Fitting a nanobody to a helical surface of an AHH domain protein

The binder covers a mostly helical surface of an AHH domain-containing protein from Enterobacteriaceae, where nonpolar side chains lie among amides and charged groups. The target sequence may be one domain of the protein.

Target: MAKGDYGKMPTFPGWQKHHNIPQNMATHSAIVDSGFDIHNSRNITTLPKTGSIDTARTVHSGMHTGDYDRMVKNALDQIDSLNASPEIKKMHIEALSDDIGNKLRTKQITLNAAC

Starting nanobody (VHH): EVQLVESGGGLVQPGGSLRLSCAASGFHFFLLYMSWVRQAPGKGLEWIGEILSSGTTIYNPSLKSLVTISRDNSKNTLYLQMNSLRAEDTATYYCTARGISFFSSSSGMDYWGQGTTVTVSS

Backbone model:
């Protein structure tokens, strides 16, 4: 069965639905403790599978690079360390997801190894 | 490197209003939040409130009715609107920010401005 908002969102030929905060972060203590829904549409950015489809956005041609996942983990670790309530940490994670999505829509970060 | 520069301080009469500004520059990283903190003469630091990068604001409950924090992302500027000022609001007002390092899991970096002084006196 499809996962929450992610599963309900349409797919288009040549495009990929991408989790800004990757699915492999679902067990990170910041995610678990805050109750952040990793499958919420807020955490999803639709990206082209090839650069010929869209020149503005980051290309998602396969698996994430280790650098991308490590970048997100580092951010989550820092949010987790805050002396803040679970609700406040959730707000920070939401803002982080929004920022990553914007950077992906404007090609400011790389997902896959360069080819 | 992030630099924070406050402005807008000065002398104001009791009951008056004032808007402080904090110009932020030099960032190529994610700022979790920006905050206002004040220090009255001879007192400790008092947190006023913060604004997340999303625009969500969180206030010190004791000051919530007296202040409004806002941000203009196009100018990278944080604002503090203060109304119905009293003598006890006399203080140096500091802009702060908490940054995220994407290359290290260390606690992140705190940035502080040099402060702007507000004096409430007739």
């Amino acid at each position: 069965m499809a996962k929450g908002d992610y599963g309900k969102m349409p797919t288009f030929p040549g495009w990929q639905k991408h989790h800004n905060i990757p699915q492999n972060m679902a067990t990170h203590s910041a995610i678990v403790d805050s109750g952040f829904d990793i499958h919420n549409s807020r955490n999803i950015t639709t990206l082209p599978k090839t650069g010929s489809i869209d020149t503005a956005r980051t290309v998602h041609s396969g698996m994430h690079t280790g650098d991308y996942d490590r970048m997100v983990k580092n951010a989550l670790d820092q949010i987790d360390s805050l002396n803040a309530s679970p609700e406040i940490k959730k707000m920070h994670i939401e803002a982080l997801s929004d920022d990553i999505g914007n950077k992906l829509r404007t090609k400011q970060i790389t997902l896959n190894a360069a080819c | 490197e992030v630099q924070l520069v406050e402005s807008g301080g000065g002398l104001v009469q009791p009951g008056g209003s004032l808007r402080l500004s904090c110009a932020a520059s030099g960032f190529h990283f994610f700022l979790l939040y920006m905050s206002w903190v004040r220090q009255a003469p001879g007192k400790g630091l008092e947190w006023i409130g913060e604004i997340l990068s999303s625009g969500t604001t969180i206030y010190n409950p004791s000051l919530k009715s007296l202040v409004t924090i806002s941000r203009d992302n196009s100018k990278n500027t944080l604002y503090l609107q203060m109304n119905s000022l009293r003598a006890e609001d006399t203080a140096t007002y500091y802009c702060t920010a908490r940054g995220i390092s994407f290359f290290s899991s260390s606690s992140g970096m705190d940035y502080w401005g040099q402060g702007t002084t507000v004096t409430v006196s007739s």

Numbering is sequential along each chain. All structures and binding effects here are predictions, and none of these binders has been made or tested. Each variant is built from the current lead and compared with it. The first lead is the starting nanobody, whose placement on the target is uncertain.

Problem: How does I100T/G108L, in the binder's CDR3 loop, affect predicted binding?

Solution: It is disfavored by the calculation. Threonine adds polarity and leucine restricts a flexible position, but neither design is placed reliably enough to tie the loss to contacts. The starting design stays.

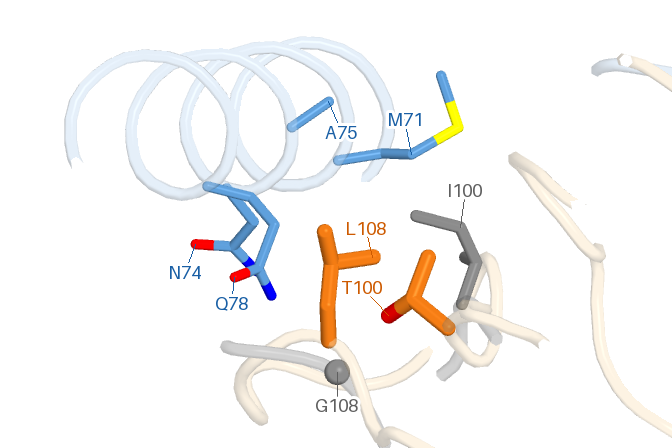
I100T/G108L near target M71, N74, A75 and Q78, with the old binder laid onto the new pose, old side chains gray, new ones orange and target residues blue. Only one of the repeated predictions is pictured each time, with dashes for its possible hydrogen bonds; some don't hold up in repeat predictions, and the text doesn't count them.

Problem: What follows from F30Y/S106L, in CDR1 and CDR3?

Solution: A predicted loss, so neither replacement is kept. One adds a hydroxyl to a ring and the other trades a hydroxyl for nonpolar bulk, with the interface still undefined.

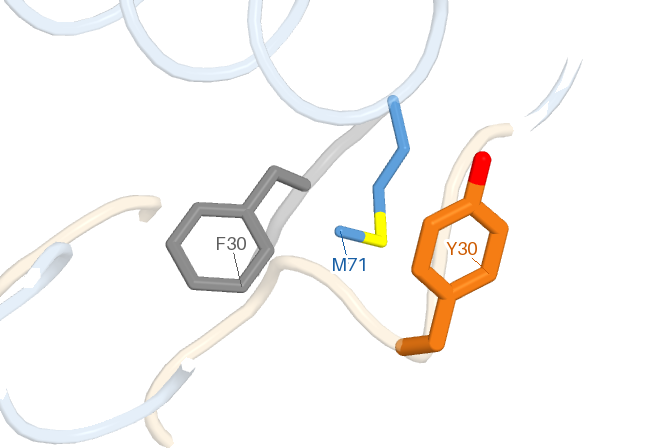
F30Y beside target M71, with the old binder laid onto the new pose.

Problem: How does the binder fare with L52Y/G99M, which enlarges residues in CDR2 and CDR3?

Solution: The pair is predicted to diminish binding and is dropped. Larger side chains can bury more surface, but no dependable fit emerges to show where these would go.

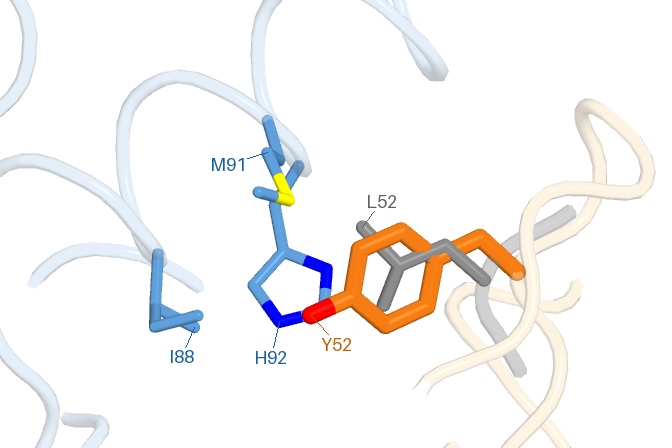
L52Y with target I88, M91 and H92.

Problem: F30I/F103Q removes aromatic rings from CDR1 and CDR3. What is the effect?

Solution: It is computed to be unfavorable, and the lead is unchanged. Isoleucine stays nonpolar whereas glutamine is polar; without a settled orientation, the cause remains open.

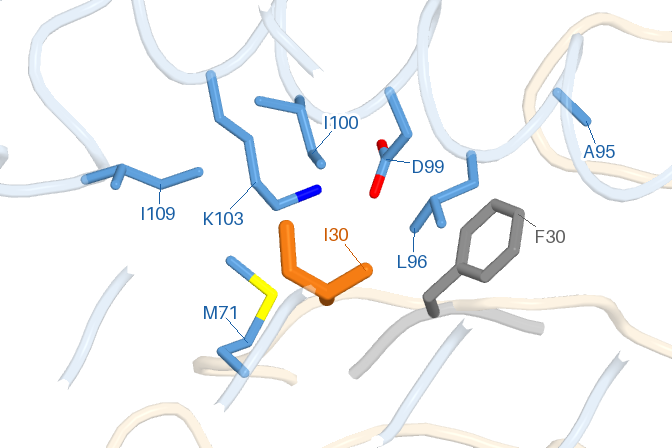
F30I among target residues including M71, A95, L96 and D99.

Problem: What happens when neighboring CDR3 phenylalanines change through F102Y/F103L?

Solution: The variant is predicted to destabilize the complex and is set aside. The first ring gains a hydroxyl and the second gives way to a branched chain, but their contacts cannot be trusted.

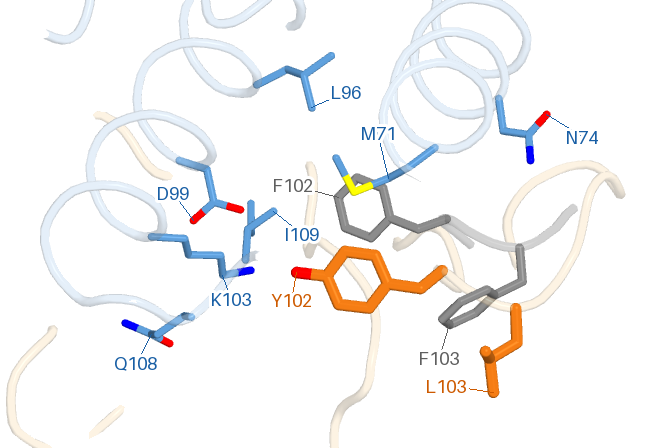
F102Y/F103L near target M71, N74, L96, D99 and K103.

Problem: R98K/F102L preserves positive charge at one CDR3 position and nonpolar character at another. How does it compare?

Solution: The calculation disfavors it, so the start remains the lead. Both replacements exchange flat groups for aliphatic chains, though the unresolved interface offers no explanation.

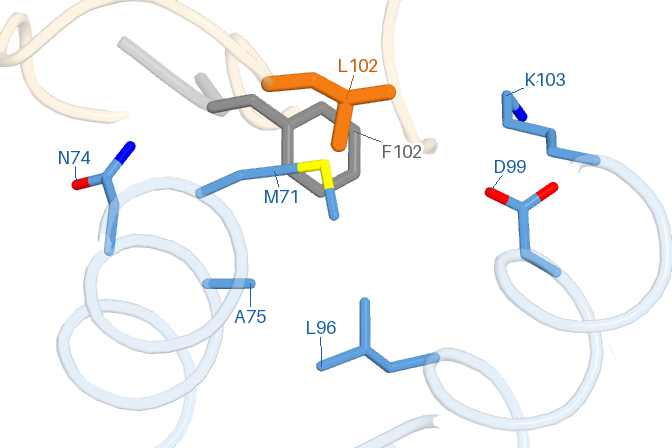
F102L near target M71, N74, A75, L96 and D99.

Problem: What does L32Y/Y33F do in CDR1?

Solution: It brings a predicted loss and is discarded. The loop gains a ring and its hydroxyl moves along by one position, while the binding mode stays uncertain.

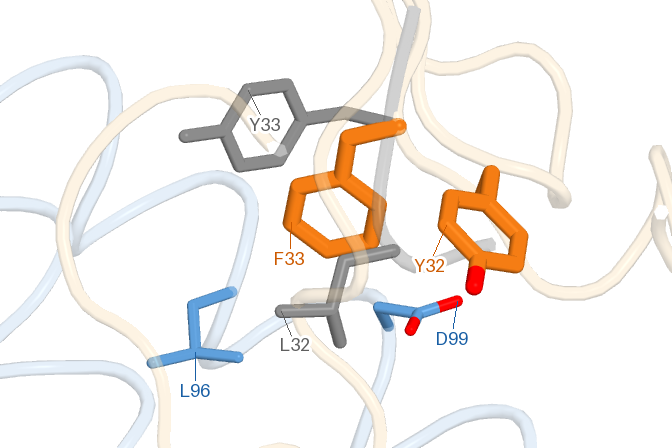
L32Y/Y33F with target L96 and D99, the old binder superimposed on the new pose.

Problem: How does Y33H/S105N, spanning CDR1 and CDR3, turn out?

Solution: Binding is predicted to diminish, and the lead stands. Histidine and asparagine can both donate and accept hydrogen bonds, but no partners can be reliably assigned.

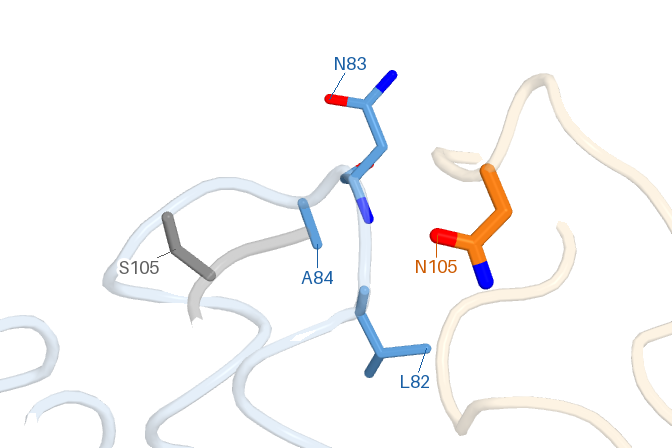
S105N with target L82, N83 and A84, the old binder superimposed on the new pose.

Problem: F30K/S101Q puts a charge in CDR1 and an amide in CDR3. What results?

Solution: The combination is computed to be unfavorable and is not retained. Long polar side chains are costly to bury, although the structures are too doubtful to show whether that applies.

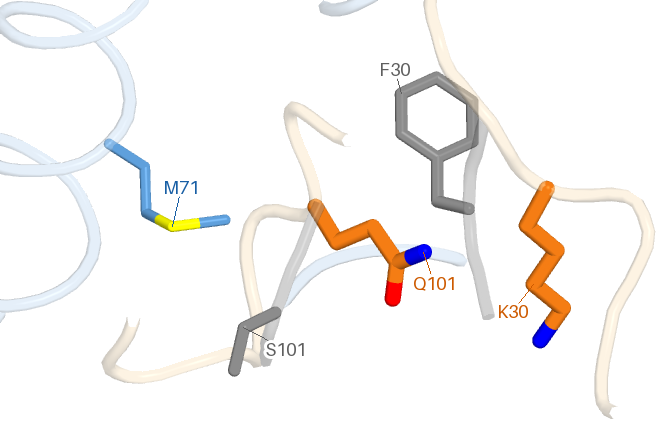
F30K/S101Q near target M71, with the old binder laid onto the new pose.

Problem: What comes of adding arginines to CDR2 and CDR3 with E50R/S101R?

Solution: A predicted loss leaves the lead as it is. The binder becomes markedly more positive without finding a well-defined position on the target.

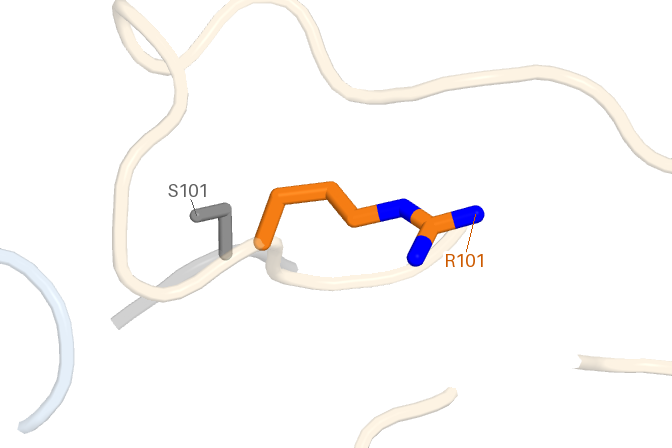
S101R, with the old binder laid onto the new pose and no target residue close enough to draw.

Problem: Y33S/G108H takes a ring from CDR1 and adds one to CDR3. Which way does the prediction move?

Solution: The variant is disfavored by the calculation, so the starting sequence carries on. Its placement is ambiguous, and contacts cannot account for the result.

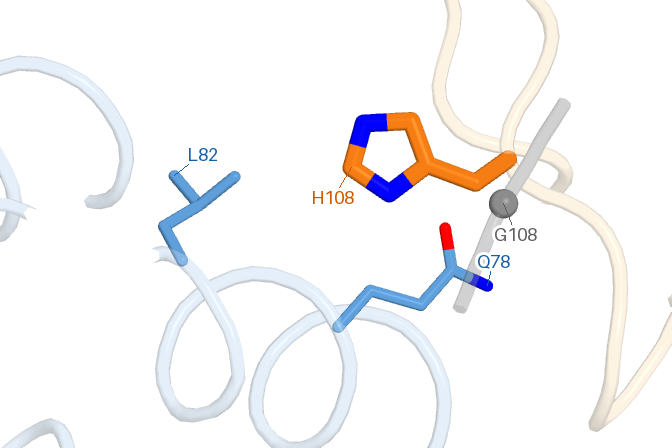
G108H beside target Q78 and L82.

Problem: What is the effect of tyrosines in CDR2 and CDR3, through S53Y/F102Y?

Solution: The pair is predicted to boost binding and becomes the current lead. The binder now has a well-defined position. Its Y53 rests against target A95, D98 and D99, with hydrogen bonds to target N102 and the D99 backbone. Binder Y102 lies against target M71, A75, L96 and I100 and hydrogen-bonds to target D99, while its backbone bonds to target N74.

Tyrosine plausibly suits this surface because its ring covers nonpolar atoms while its hydroxyl reaches a polar neighbor. Neither replacement earns the credit alone, and the earlier predicted loss with F102Y/F103L shows that Y102 is not sufficient in every setting.

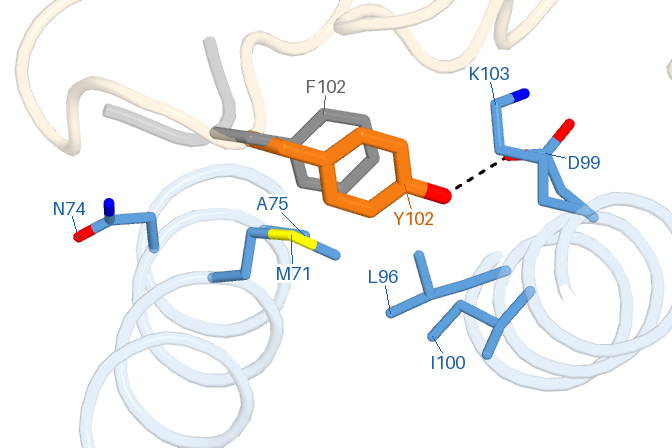
F102Y among target M71, N74, A75, L96, D99 and I100.

Problem: Y53S/G108V restores the CDR2 serine and branches a CDR3 position. How does it fare?

Solution: It is predicted to destabilize the complex and is dropped. The placement becomes uncertain again. Serine lacks the ring that covers target A95, D98 and D99, and valine may hinder the backbone shape that lets binder G108 hydrogen-bond to target Q78. Either could contribute.

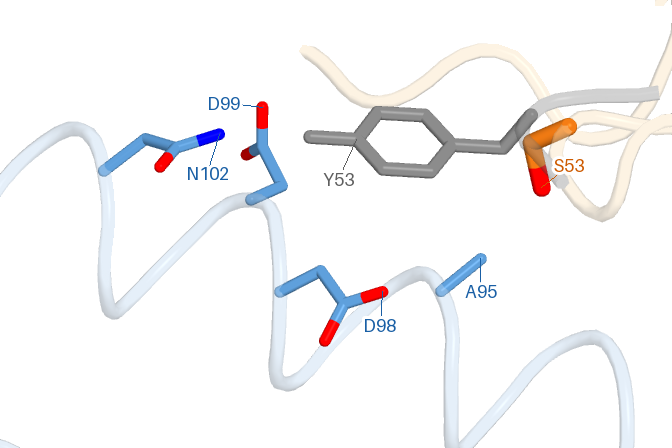
Y53S with target A95, D98, D99 and N102.

Problem: What does Y102F/S105L do to the current lead?

Solution: The predicted loss is large, and neither replacement is kept. The variant has no reliable orientation. Phenylalanine lacks the hydroxyl for the bond to target D99, while leucine puts nonpolar bulk where binder S105 meets the polar target residues N74 and D77. Both are plausible costs that this pairing cannot separate.

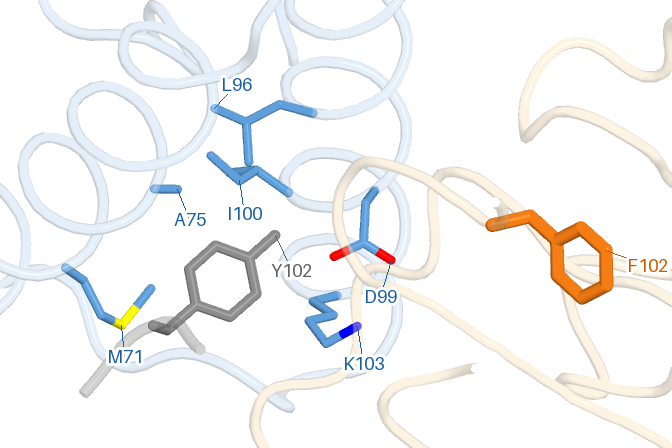
Y102F near target M71, A75, L96 and D99, with the variant laid onto the earlier design's pose.

Problem: F29G/L32I removes one CDR1 side chain and reshapes another. What is the outcome?

Solution: It is strongly favored by the calculation and becomes the current lead. Binder F29 only grazes target D99 and K103, whereas G29 makes a backbone hydrogen bond to that lysine. Binder L32 contacts target H92, and I32 reaches target L82 as well.

Elsewhere, binder L52 picks up target M91, binder F27 leaves target Q108, and binder Y53 loses its contact with target D98 and its bond to the D99 backbone. Glycine may let the loop settle while isoleucine's branching fits the nonpolar surface better, but their separate shares are unknown.

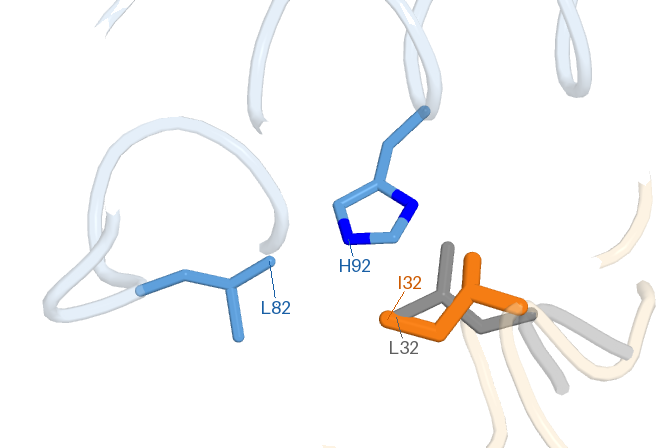
L32I beside target L82 and H92.

Problem: How do the smaller nonpolar side chains of F30L/I32V perform in CDR1?

Solution: They are predicted to diminish binding, so the lead keeps F30 and I32. Binder L30 still meets target A95, L96 and D99, but V32 holds only target H92 and loses L82. Binder Y33 and L52 gain contact with target H92, Y33 also by a hydrogen bond.

Against that, the backbone bonds from binder G29 to target K103 and from binder Y102 to target N74 disappear, as does the contact of binder Y53 with target D99. The smaller residues may shift the binder toward target H92 at the expense of the wider fit.

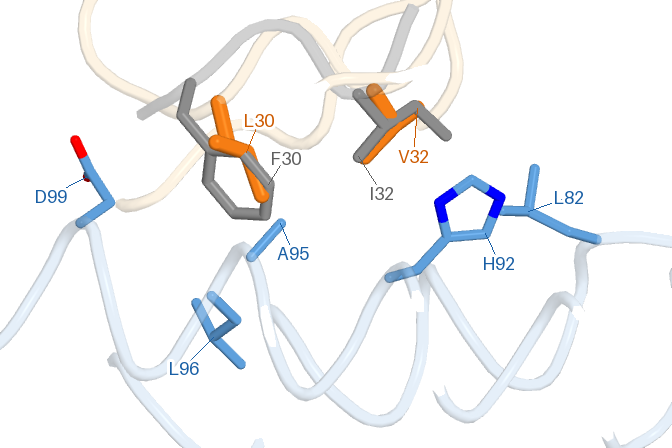
F30L/I32V with target L82, H92, A95, L96 and D99.

Problem: What happens with I100T/S105H in CDR3?

Solution: The variant is computed to be highly unfavorable and is discarded. It can no longer be placed with confidence. In the lead, binder I100 nestles against target A75, Q78 and I79, a largely nonpolar spot that threonine probably suits less well. Histidine may also crowd target N74 and D77, where binder S105 sits.

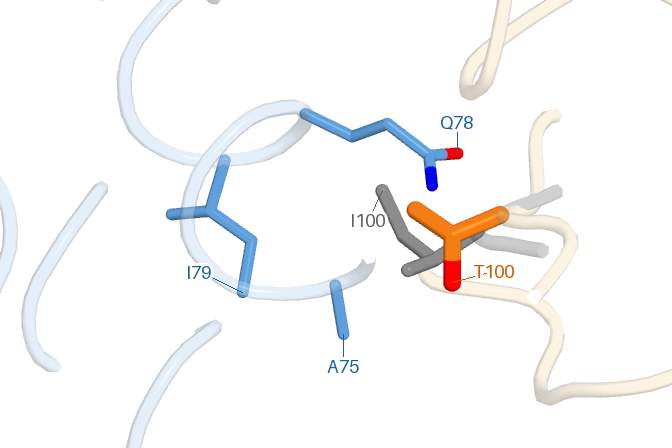
I100T near target A75, Q78 and I79, with the variant laid onto the earlier design's pose.

Problem: S101Y/F103Y flanks binder Y102 with tyrosines. How does it compare with the current lead?

Solution: It is predicted to stabilize the complex, and both replacements are carried forward. Binder Y101 keeps the backbone hydrogen bond that serine makes to target Q78 and adds one to target N74. Binder Y103 leans on target M71, whereas F103 merely brushes target N74.

Binder S104 gains a backbone bond to target N74 and binder S107 meets target Q78, while binder S105 leaves target N74 and D77. Because the new bonds use the binder's backbone, the benefit may come partly from reseating the loop.

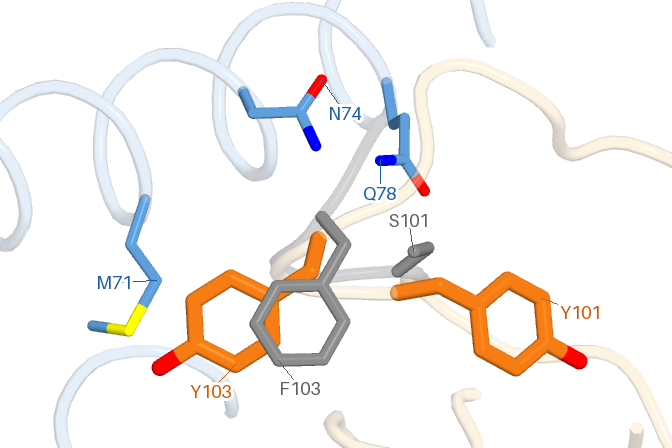
S101Y/F103Y with target M71, N74 and Q78.

Problem: I100F/Y101S moves an aromatic ring one position earlier in CDR3. What follows?

Solution: A large predicted loss, which leaves the lead unchanged. Compared with isoleucine, binder F100 keeps target Q78 and I79 but trades A75 for L82. Binder S101 retains the backbone bond to target Q78 and loses the one to N74.

Binder I32 also loses target L82 and binder S107 loses target Q78, although binder Y53 gains a hydrogen bond to target D99. The phenylalanine may displace binder I32 while the serine loosens the loop, but neither effect is isolated.

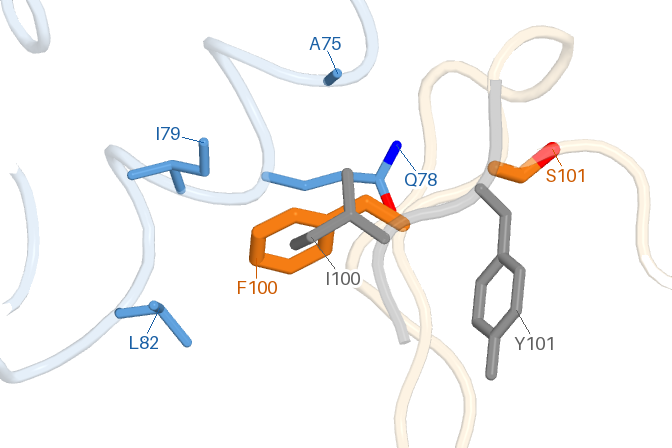
I100F/Y101S with target A75, Q78, I79 and L82.

The best design overall carries F29G/L32I/S53Y/S101Y/F102Y/F103Y. It shows a large predicted gain over the start, and its interface is modelled with confidence.

Final nanobody: EVQLVESGGGLVQPGGSLRLSCAASGFHGFLIYMSWVRQAPGKGLEWIGEILYSGTTIYNPSLKSLVTISRDNSKNTLYLQMNSLRAEDTATYYCTARGIYYYSSSSGMDYWGQGTTVTVSS

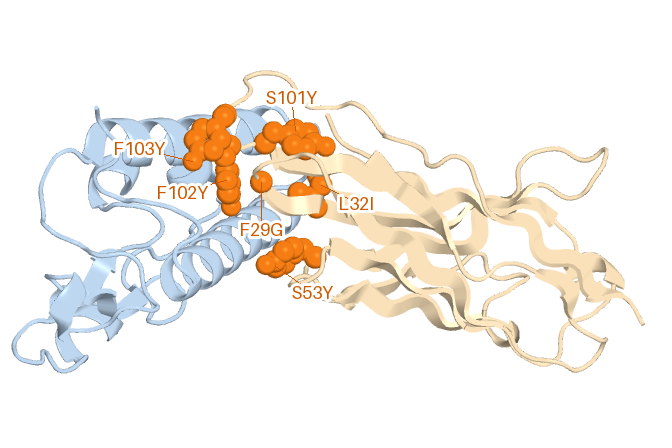
The whole final complex, with the target pale blue, the binder pale orange and side chains that differ from the start as orange spheres.

The predictions favor a binder that covers the nonpolar parts of these helices and hydrogen-bonds to the polar residues beside them. In CDR3, that means isoleucine at 100 against target A75, Q78 and I79, followed by a run of tyrosines. Binder Y102 covers target M71, A75 and L96 and bonds to target D99, while binder Y103 also meets target M71. The backbone of binder Y101, Y102 and S104 engages target N74, with Y101 and S104 also bonding to target Q78, against which the small binder S107 rests.

In CDR1, they favor glycine at 29 for a backbone bond to target K103, phenylalanine at 30 over target A95, L96 and D99, and isoleucine at 32 reaching target L82 and H92. In CDR2, they favor leucine at 52 against target M91 and tyrosine at 53 over target A95 and D99.

The changes to avoid in the binder, each seen only as part of a pair, are shrinking 30 and 32, returning 53 or 101 to serine, removing the hydroxyl at 102, putting threonine or phenylalanine at 100, and adding bulk at 105 or 108.